# Fitting a nanobody to the surface of otu1

The surface covered by this nanobody lay on otu1, a putative ubiquitin thioesterase from Schizosaccharomyces pombe. It consisted mostly of loops, with parts of helices and strands, and mixed charged, polar and nonpolar side chains.

Target sequence: MSSLRLRLKYENQSAVETVEANATVGSFLDLVAAKFSLPRNSIALKFGFPPQDIPLVNSDVPLSTLVSSGQQILVLKNAATSFSTNEPAKPPIPNAATKPTFPPQTEISNPPAVSHQSKNTSQDPPYVSTPIGDIALRVMPDDNSCLFRALSKPLGFSPYELREIVANQVLSNPDIYSTAILGKPSIEYASWIRKETSWGGYIELSILSSHFGVEICSVDVKTGRVDSYNPQPATGQRTYIVYSGIHYDLAALAAVLWDTDVDVVLFDASDVTITPYVQQLASLLKNMHYYTDTASFSIRCTICGTGLVGEKDATAHALATGHTQFGEY

Starting nanobody: DVQLVESGGGLVQPGGSLRLSCAASGFTFSNYDVGWFRQAPGKEREFIGAISYKGSQTHYADSVKGRFTISRDNSKNTLYLQMNSLRPEDTAVYYCAKDRGLSYRDRSPRAYDYWGQGTLVTVSS

Co-folded model of the target and the binder:
């Protein structure tokens, strides 16, 4: 009855595969081997963010018990030769906001030279110590709702409710959200964004930042670029999300690293010191290779979210899948 | 009032199967992610898995992947846990829980604001 829609990535190749929900790990491995012309016994599969191994020893296990629809599956040949690495997740949206001008940094005393002792670094989120405390990454589940999950705490609404707000704004303002802006009629867009499997992007960031009167800053892990949505927010508040090329996470001031209930996720929009701290976190994440290199992607399929390189790749995708709706990456 | 009521616990032999149900009321079930936790004597509450509000996304702890399956029926306001290949280590009180809807999907119990009273599962030969 149900199916899994998975993005397979092998080196510079990407493909979207739809498999039955009852497909086994073994049958999926056979499909992957055939798709990329790889020896079955040389393949390692990883999913999620940070990437985790799909156990291959129990080949009769239903794949749906291990992975979720919409996830990216990294296909590796010869995986045993490398250190544990964080592989990037599927991109949810392109950045479209006005680039903020970076103000001069206020002189702040460096904290004492302190060896930050992590009690369990393999279980701690990535974080940076700053004069105001630890700015930590709160990692979202690797699914198609990651943008909405990242914004749930700052905006005070569930991912379901955020999708409904976007849909209602699109329907209530058809002159603003025209077919030219949306790539489809507003009624169709609203129906599409209500689906749990639809990825949010810059349109959703624009709508949500405007609706809630909150500035949303997206900080790109690879480049450190900050894209600001609603830079003069009516509430005077700002939140930060971290864009890794295919995934959104939340930056938080973590009073307690392991206790997300006491995170500070809304900041005074006039405080010029916070953005540089989040950019320090992005720099740490870049050094951890916590990003997908999307420089080769110029477009995405708006139906399945696959990143595509140029017109030729889009044509091949349309022929293979029947998907003909594309947006800029 | 929000209520979550687990049922289906009991005694089962190693290698056996058991299906747990969680009846939800007092909130719009189909708007919220829900999850399963367990607590063995003397241990902290352990995340088992969660399912998204429409049921299209599931996440599992490594300890149960491949053996346990979470499902939901939004027309019946019911969450299910199918447990297969049970081991003595699976002996615990099993809880269903409602995600606060404002969390980043943490595997921590603190992401969940309402809990059932639990149902005991005993796996012994």
């Amino acid at each position: 009855m149900s199916s899994l829609r998975l993005r397979l990535k092998y080196e510079n190749q990407s493909a979207v595969e739809t498999v039955e929900a009852n497909a086994t790990v073994g049958s999926f491995l056979d499909l992957v081997a055939a798709k990329f012309s790889l020896p079955r016994n040389s393949i390692a599969l990883k999913f999620g963010f940070p990437p985790q191994d799909i156990p291959l020893v129990n080949s009769d296990v239903p794949l749906s018990t291990l992975v979720s629809s919409g996830q990216q599956i990294l296909v590796l040949k010869n995986a045993a030769t490398s250190f544990s690495t964080n592989e990037p997740a599927k991109p949810p949206i392109p950045n479209a906001a006005t680039k903020p001008t970076f103000p001069p940094q206020t002189e702040i005393s460096n904290p004492p030279a302190v060896s930050h002792q992590s009690k369990n670094t393999s279980q701690d989120p990535p974080y940076v110590s700053t004069p105001i405390g630890d700015i930590a990454l709160r990692v979202m589940p690797d699914d198609n709702s990651c943008l909405f999950r990242a914004l749930s705490k700052p905006l005070g609404f569930s991912p379901y409710e955020l999708r409904e707000i976007v849909a209602n704004q699109v329907l209530s303002n058809p002159d603003i959200y025209s077919t030219a802006i949306l790539g489809k009629p507003s009624i169709e867009y609203a129906s599409w964004i209500r689906k749990e499997t639809s990825w949010g992007g810059y349109i959703e960031l624009s709508i949500l930042s405007s609706h809630f009167g909150v500035e949303i800053c997206s900080v790109d892990v690879k480049t450190g670029r900050v894209d600001s949505y609603n830079p003069q927010p009516a509430t005077g508040q700002r939140t930060y999300i971290v864009y890794s090329g295919i995934h959104y996470d939340l930056a938080a001031l973590a009073a307690v690293l392991w206790d997300t209930d006491v995170d500070v996720v809304l900041f005074d929009a006039s405080d010029v010191t916070i953005t540089p701290y989040v950019q320090q976190l992005a720099s740490l994440l870049k050094n951890m290779h916590y990003y997908t290199d999307t420089a080769s992607f110029s477009i995405r399929c708006t139906i399945c979210g696959t990143g595509l390189v140029g017109e030729k790749d889009a044509t091949a995708h349309a022929l293979a899948t029947g998907h003909t709706q594309f947006g800029e990456y | 009032d929000v209520q979550l009521v687990e049922s289906g616990g009991g005694l089962v032999q190693p290698g056996g199967s058991l299906r747990l149900s969680c009846a939800a009321s007092g909130f719009t079930f189909s708007n919220y992610d829900v999850g399963w936790f367990r607590q063995a004597p003397g241990k902290e509450r352990e995340f088992i898995g969660a399912i998204s509000y429409k049921g299209s996304q599931t996440h599992y702890a490594d300890s149960v992947k491949g053996r346990f399956t979470i499902s939901r029926d939004n027309s019946k306001n019911t969450l299910y846990l199918q447990m297969n290949s049970l081991r003595p280590e699976d002996t615990a009180v099993y809880y269903c829980a409602k995600d606060r809807g404002l969390s980043y999907r943490d595997r921590s119990p603190r992401a969940y604001d309402y809990w059932g009273q639990g149902t005991l599962v005993t796996v012994s030969s």

Residues were numbered sequentially along each chain, not by an antibody convention. Every structure and outcome came from prediction, and none was measured. Each trial mutated the working design, meaning the best variant up to that point.

## Trial 1

Lysine 54, in the binder's CDR2 loop, was changed to asparagine. Its contacts were unknown, because the starting nanobody could not be placed reliably on the target. The variant was predicted to bind worse and was set aside. Its position was also uncertain, leaving no structural explanation.

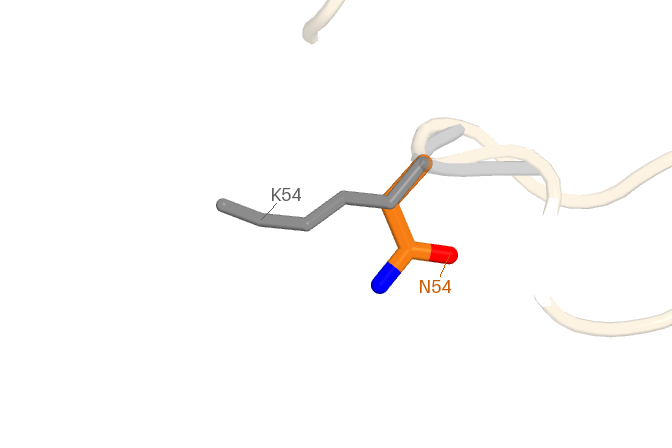
Lysine 54 (gray) to asparagine (orange), with the old binder overlaid on the new pose and no target residue (blue in other views) near enough to draw. Throughout, dashed lines are the polar contacts of just the one model drawn; the text goes by what most predictions agree on, which may be fewer bonds.

## Trial 2

Two mutations came together: lysine 54 to tyrosine and, in CDR3, arginine 105 to tyrosine. Neither original residue had known partners. The predicted effect was negative, so the starting sequence remained the working design. Exchanging two positive charges for aromatic rings produced no dependable interface to interpret.

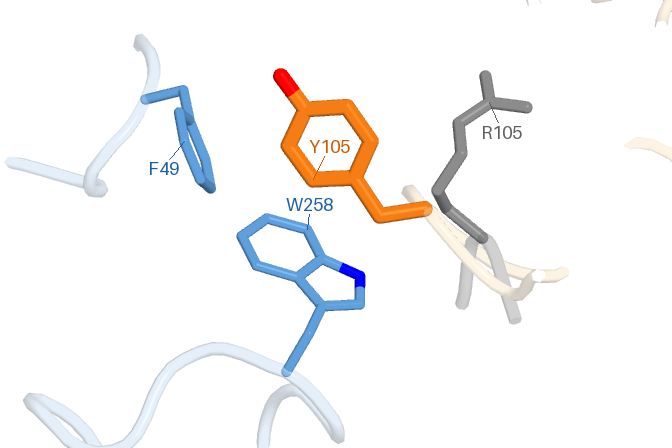
Arginine 105 to tyrosine, with target Phe49 and Trp258.

## Trial 3

In CDR2, serine 56 to asparagine was paired with glutamine 57 to arginine, again at positions without known contacts. This variant was predicted to bind worse and was dropped. Its placement was too uncertain to show why.

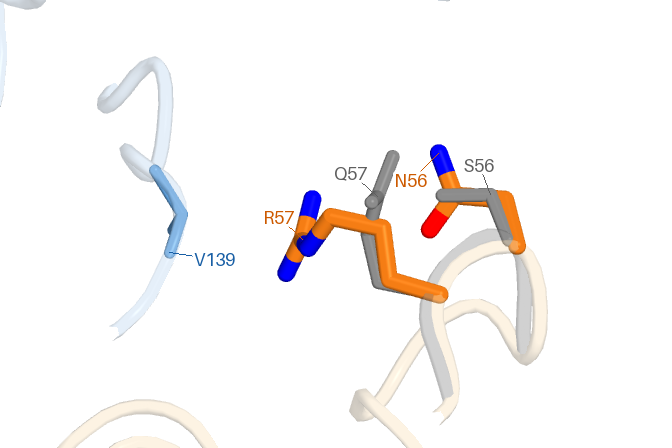
Serine 56 to asparagine and glutamine 57 to arginine, with target Val139.

## Trial 4

Lysine 54 to glycine was combined with arginine 105 to glutamate, the old residues still having no assignable partners. The predicted effect was large and positive, and both mutations entered the working design.

The nanobody now adopted a credible pose. Its Gly54 backbone hydrogen-bonded to target Glu196, while its Glu105 grazed target Thr260. Glycine may have allowed a close-fitting turn that lysine, asparagine and tyrosine disfavored, but neither mutation was tested alone, so the credit could not be divided.

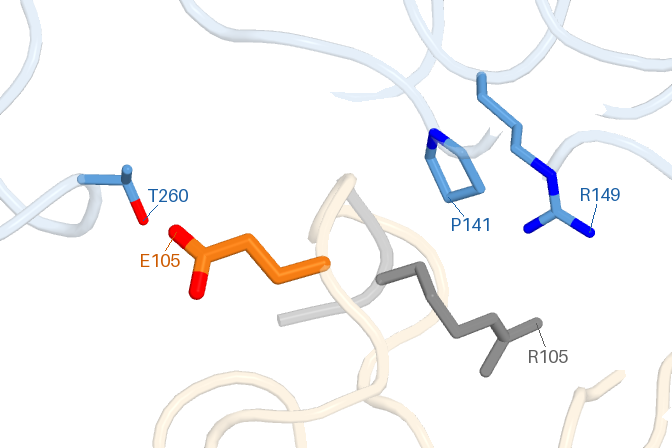
Arginine 105 to glutamate, with target Pro141, Arg149 and Thr260.

## Trial 5

Arginine 100 in CDR3, which made only marginal contact with target Asp261, was changed to phenylalanine. The variant was predicted to bind far worse, and arginine stayed. The nanobody could no longer be placed reliably, which so faint a contact did not explain. Arginine may have supported the loop's shape or supplied longer-range attraction to acidic target residues.

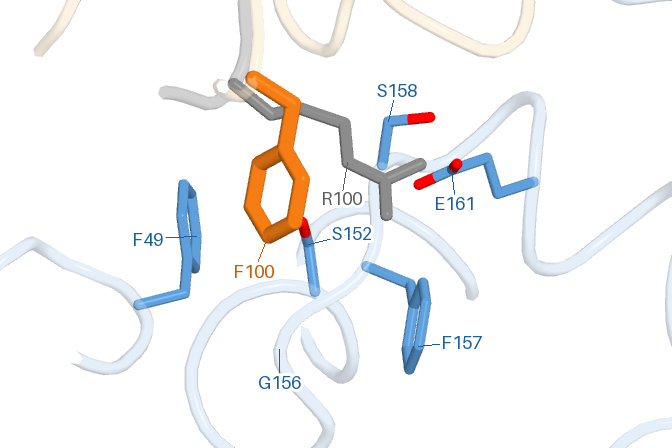
Arginine 100 to phenylalanine, with target residues including Ser152, Phe157 and Glu161.

## Trial 6

Leucine 102 in CDR3 lay against target Ser152, Gly156 and Phe157 and was mutated to asparagine. The predicted effect was roughly neutral, and the working design kept leucine. Asparagine still touched target Gly156 and Phe157 but lost Ser152, while binder Gln57 gained contact with target Ile108. A large hydrophobic side chain appeared unnecessary here.

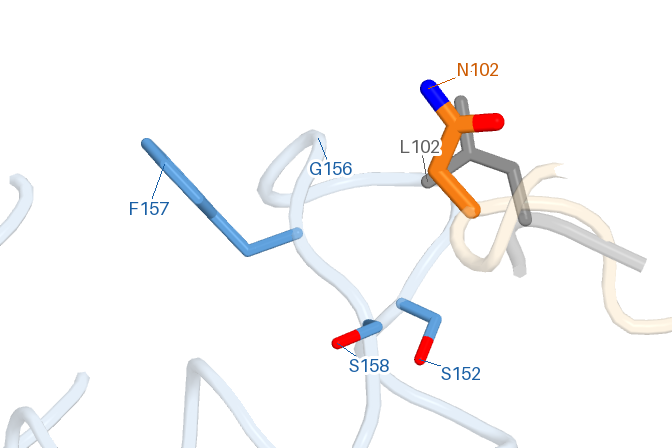
Leucine 102 to asparagine, with target Ser152, Gly156, Phe157 and Ser158.

## Trial 7

Leucine 102, with the same partners, was next changed to threonine. This nanobody was predicted to bind better and became the working design. Threonine rested on target Gly156 and Phe157, just as asparagine had, so the contacts did not explain the gain. Its compact, beta-branched side chain may have steadied the loop.

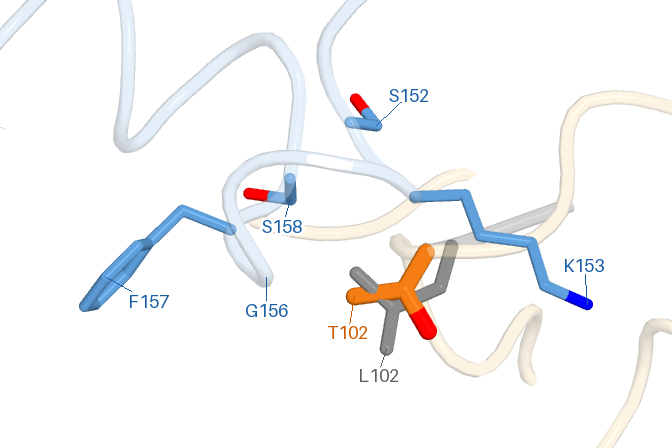
Leucine 102 to threonine, with target residues including Ser152, Gly156 and Phe157.

## Trial 8

Glutamine 57 to tyrosine accompanied aspartate 106 to tryptophan. The glutamine had packed against target Asp143, and the aspartate, in CDR3, had only brushed target Pro141. Together they gave a positive predicted effect and were carried forward.

Binder Tyr57 spread across target Asp143, Asn144, Glu196 and Thr197, forming a hydrogen bond to Asn144. Binder Trp106 settled against target Pro141, a commonly favorable pairing of an aromatic face with a proline ring. Either mutation, or both, could have produced the gain.

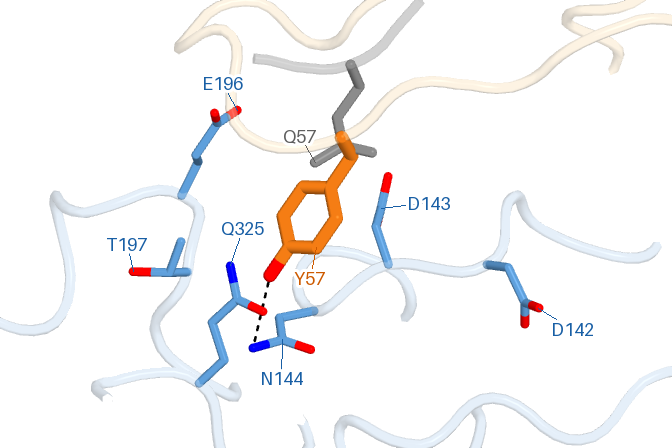
Glutamine 57 to tyrosine, with target residues including Asp143, Asn144, Glu196 and Thr197.

## Trial 9

Tyrosine 57, which touched target Asp143, Asn144, Glu196 and Thr197, was changed to asparagine. Predicted binding was about the same, and tyrosine was retained.

Asparagine reached only target Asp143. Elsewhere, binder Asn31 gained a hydrogen bond to target Tyr160, and binder Glu105 gained one to the backbone of target Thr260. However, Glu105 also approached the like-charged target Asp261, against which binder Arg110 no longer packed. These changes may have balanced out, or the tyrosine may have contributed little, which would point to tryptophan as the main source of the preceding gain.

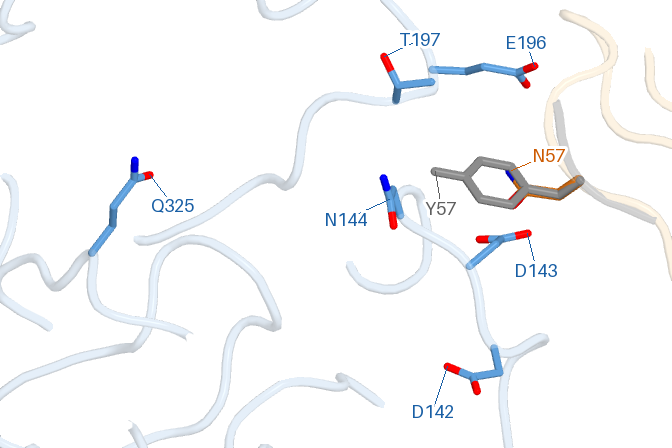
Tyrosine 57 to asparagine, with target residues including Asp143, Asn144, Glu196 and Thr197.

## Trial 10

Serine 52 in CDR2, hydrogen-bonded to target Glu196, was mutated to histidine. The predicted effect was negative, and serine remained.

Histidine bonded instead to target Asp143 and Arg149. Binder Tyr57 gained hydrogen bonds to the backbones of target Asn144 and Ile303 and packed against the latter, while binder His59 lost contact with target Pro141. The new bonds apparently did not compensate for displacing a small hydroxyl group well suited to the Glu196 carboxylate.

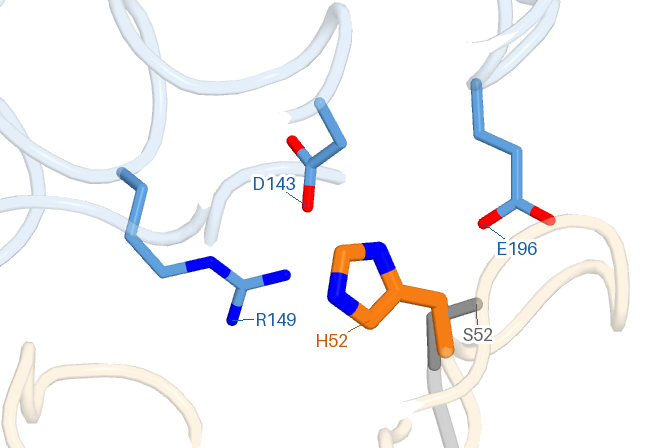
Serine 52 to histidine, with target Asp143, Arg149 and Glu196.

## Trial 11

Glycine 55 in CDR2, whose backbone hydrogen-bonded to target Glu196, was changed to tryptophan. The variant was predicted to bind far worse and was discarded. No trustworthy pose remained. The bulky residue probably crowded or distorted the turn that presented the binder's backbone to that glutamate.

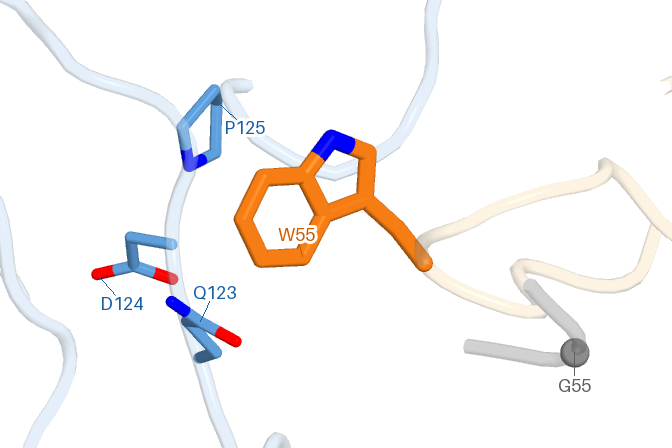
Glycine 55 to tryptophan, with target Gln123, Asp124 and Pro125.

## Trial 12

Histidine 59 in CDR2, resting on target Pro141, was mutated to phenylalanine. The predicted effect was positive, and the mutation joined the working design. Phenylalanine kept the proline contact and also reached target Asp143. Its slightly larger, less polar ring probably covered this stretch of loop more effectively.

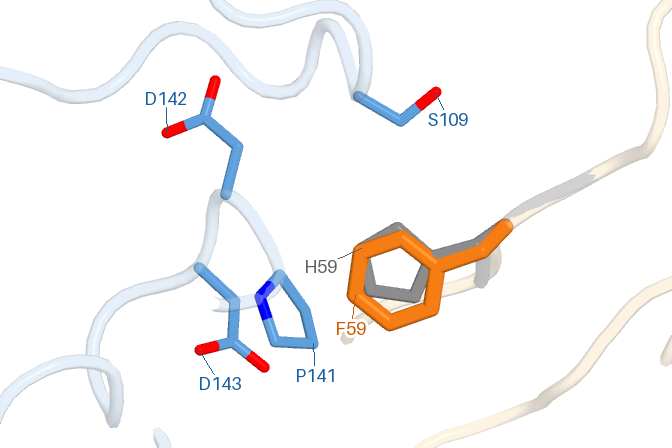
Histidine 59 to phenylalanine, with target Ser109, Pro141, Asp142 and Asp143.

## Trial 13

Asparagine 31 in CDR1, which lay against target Tyr160, was changed to histidine. The variant was predicted to bind slightly better and was adopted. Histidine preserved the packing and added a hydrogen bond to the same tyrosine, a plausible source of the small gain.

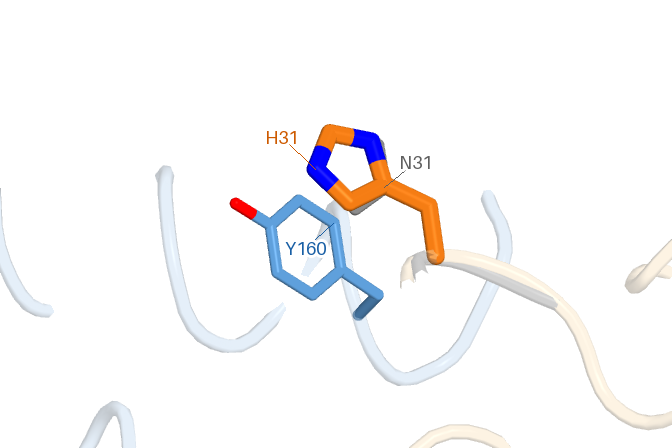
Asparagine 31 to histidine, with target Tyr160.

## Trial 14

Tyrosine 57, still spanning target Asp143, Asn144, Glu196 and Thr197, was mutated to glutamate. The predicted effect was negative, so tyrosine stayed.

The pose shifted, leaving the glutamate against target Asp143 alone. Binder framework residues Gly42 and Lys43 met target Gln117, and binder Glu44 met target Pro112, but binder Arg110 lost its salt bridge to target Asp261. Since neutral asparagine had been tolerated here, repulsion from the acidic target loops was a likelier cause than loss of the ring.

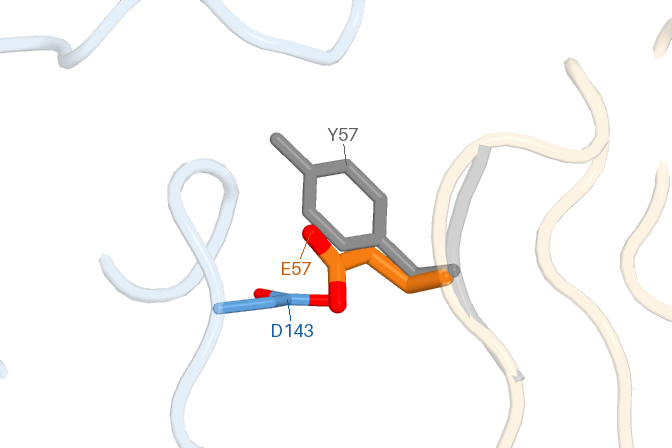
Tyrosine 57 to glutamate, with target Asp143.

## The resulting design

The best design overall came from trial 13: DVQLVESGGGLVQPGGSLRLSCAASGFTFSHYDVGWFRQAPGKEREFIGAISYGGSYTFYADSVKGRFTISRDNSKNTLYLQMNSLRPEDTAVYYCAKDRGTSYEWRSPRAYDYWGQGTLVTVSS

It was predicted to bind far better than the start, with a confidently modelled interface. It differed by carrying His31, Gly54, Tyr57, Phe59, Thr102, Glu105 and Trp106.

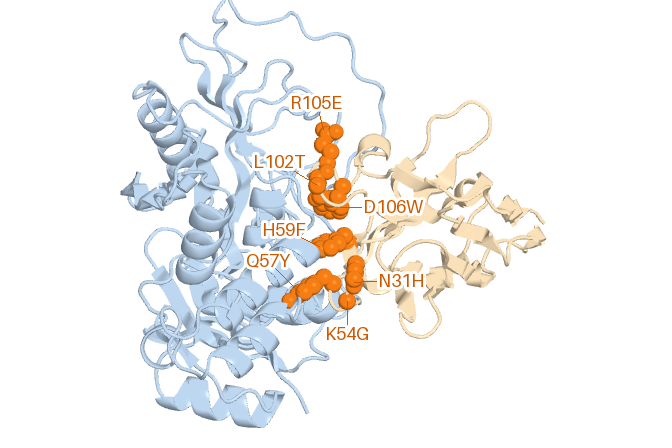
The final complex, with the target pale blue, the binder pale orange and side chains that differ from the start as orange spheres.

## What this surface asked of a binder

The predictions favored a compact CDR2 turn around target Glu196, which received hydrogen bonds from binder Ser52, Ser56 and the backbones of Gly54 and Gly55. They also favored aromatic side chains at binder positions 59 and 106 over target Pro141, although Trp106 was never tested alone. Threonine was preferred at position 102, beside target Gly156 and Phe157, and histidine slightly preferred at 31, against target Tyr160. Position 57 accepted either tyrosine or asparagine.

Unchanged residues also carried the modelled interface. Binder Tyr53 and Tyr104 packed against the target and hydrogen-bonded to its Arg163 and Asp263, respectively. Salt bridges joined binder Asp33 to target Arg149, and binder Arg110 to target Asp259 and Asp261.

The predictions argued against bulk at binder positions 52 and 55, negative charge at 57, and replacing Arg100 with a hydrophobic ring, however little that arginine appeared to touch.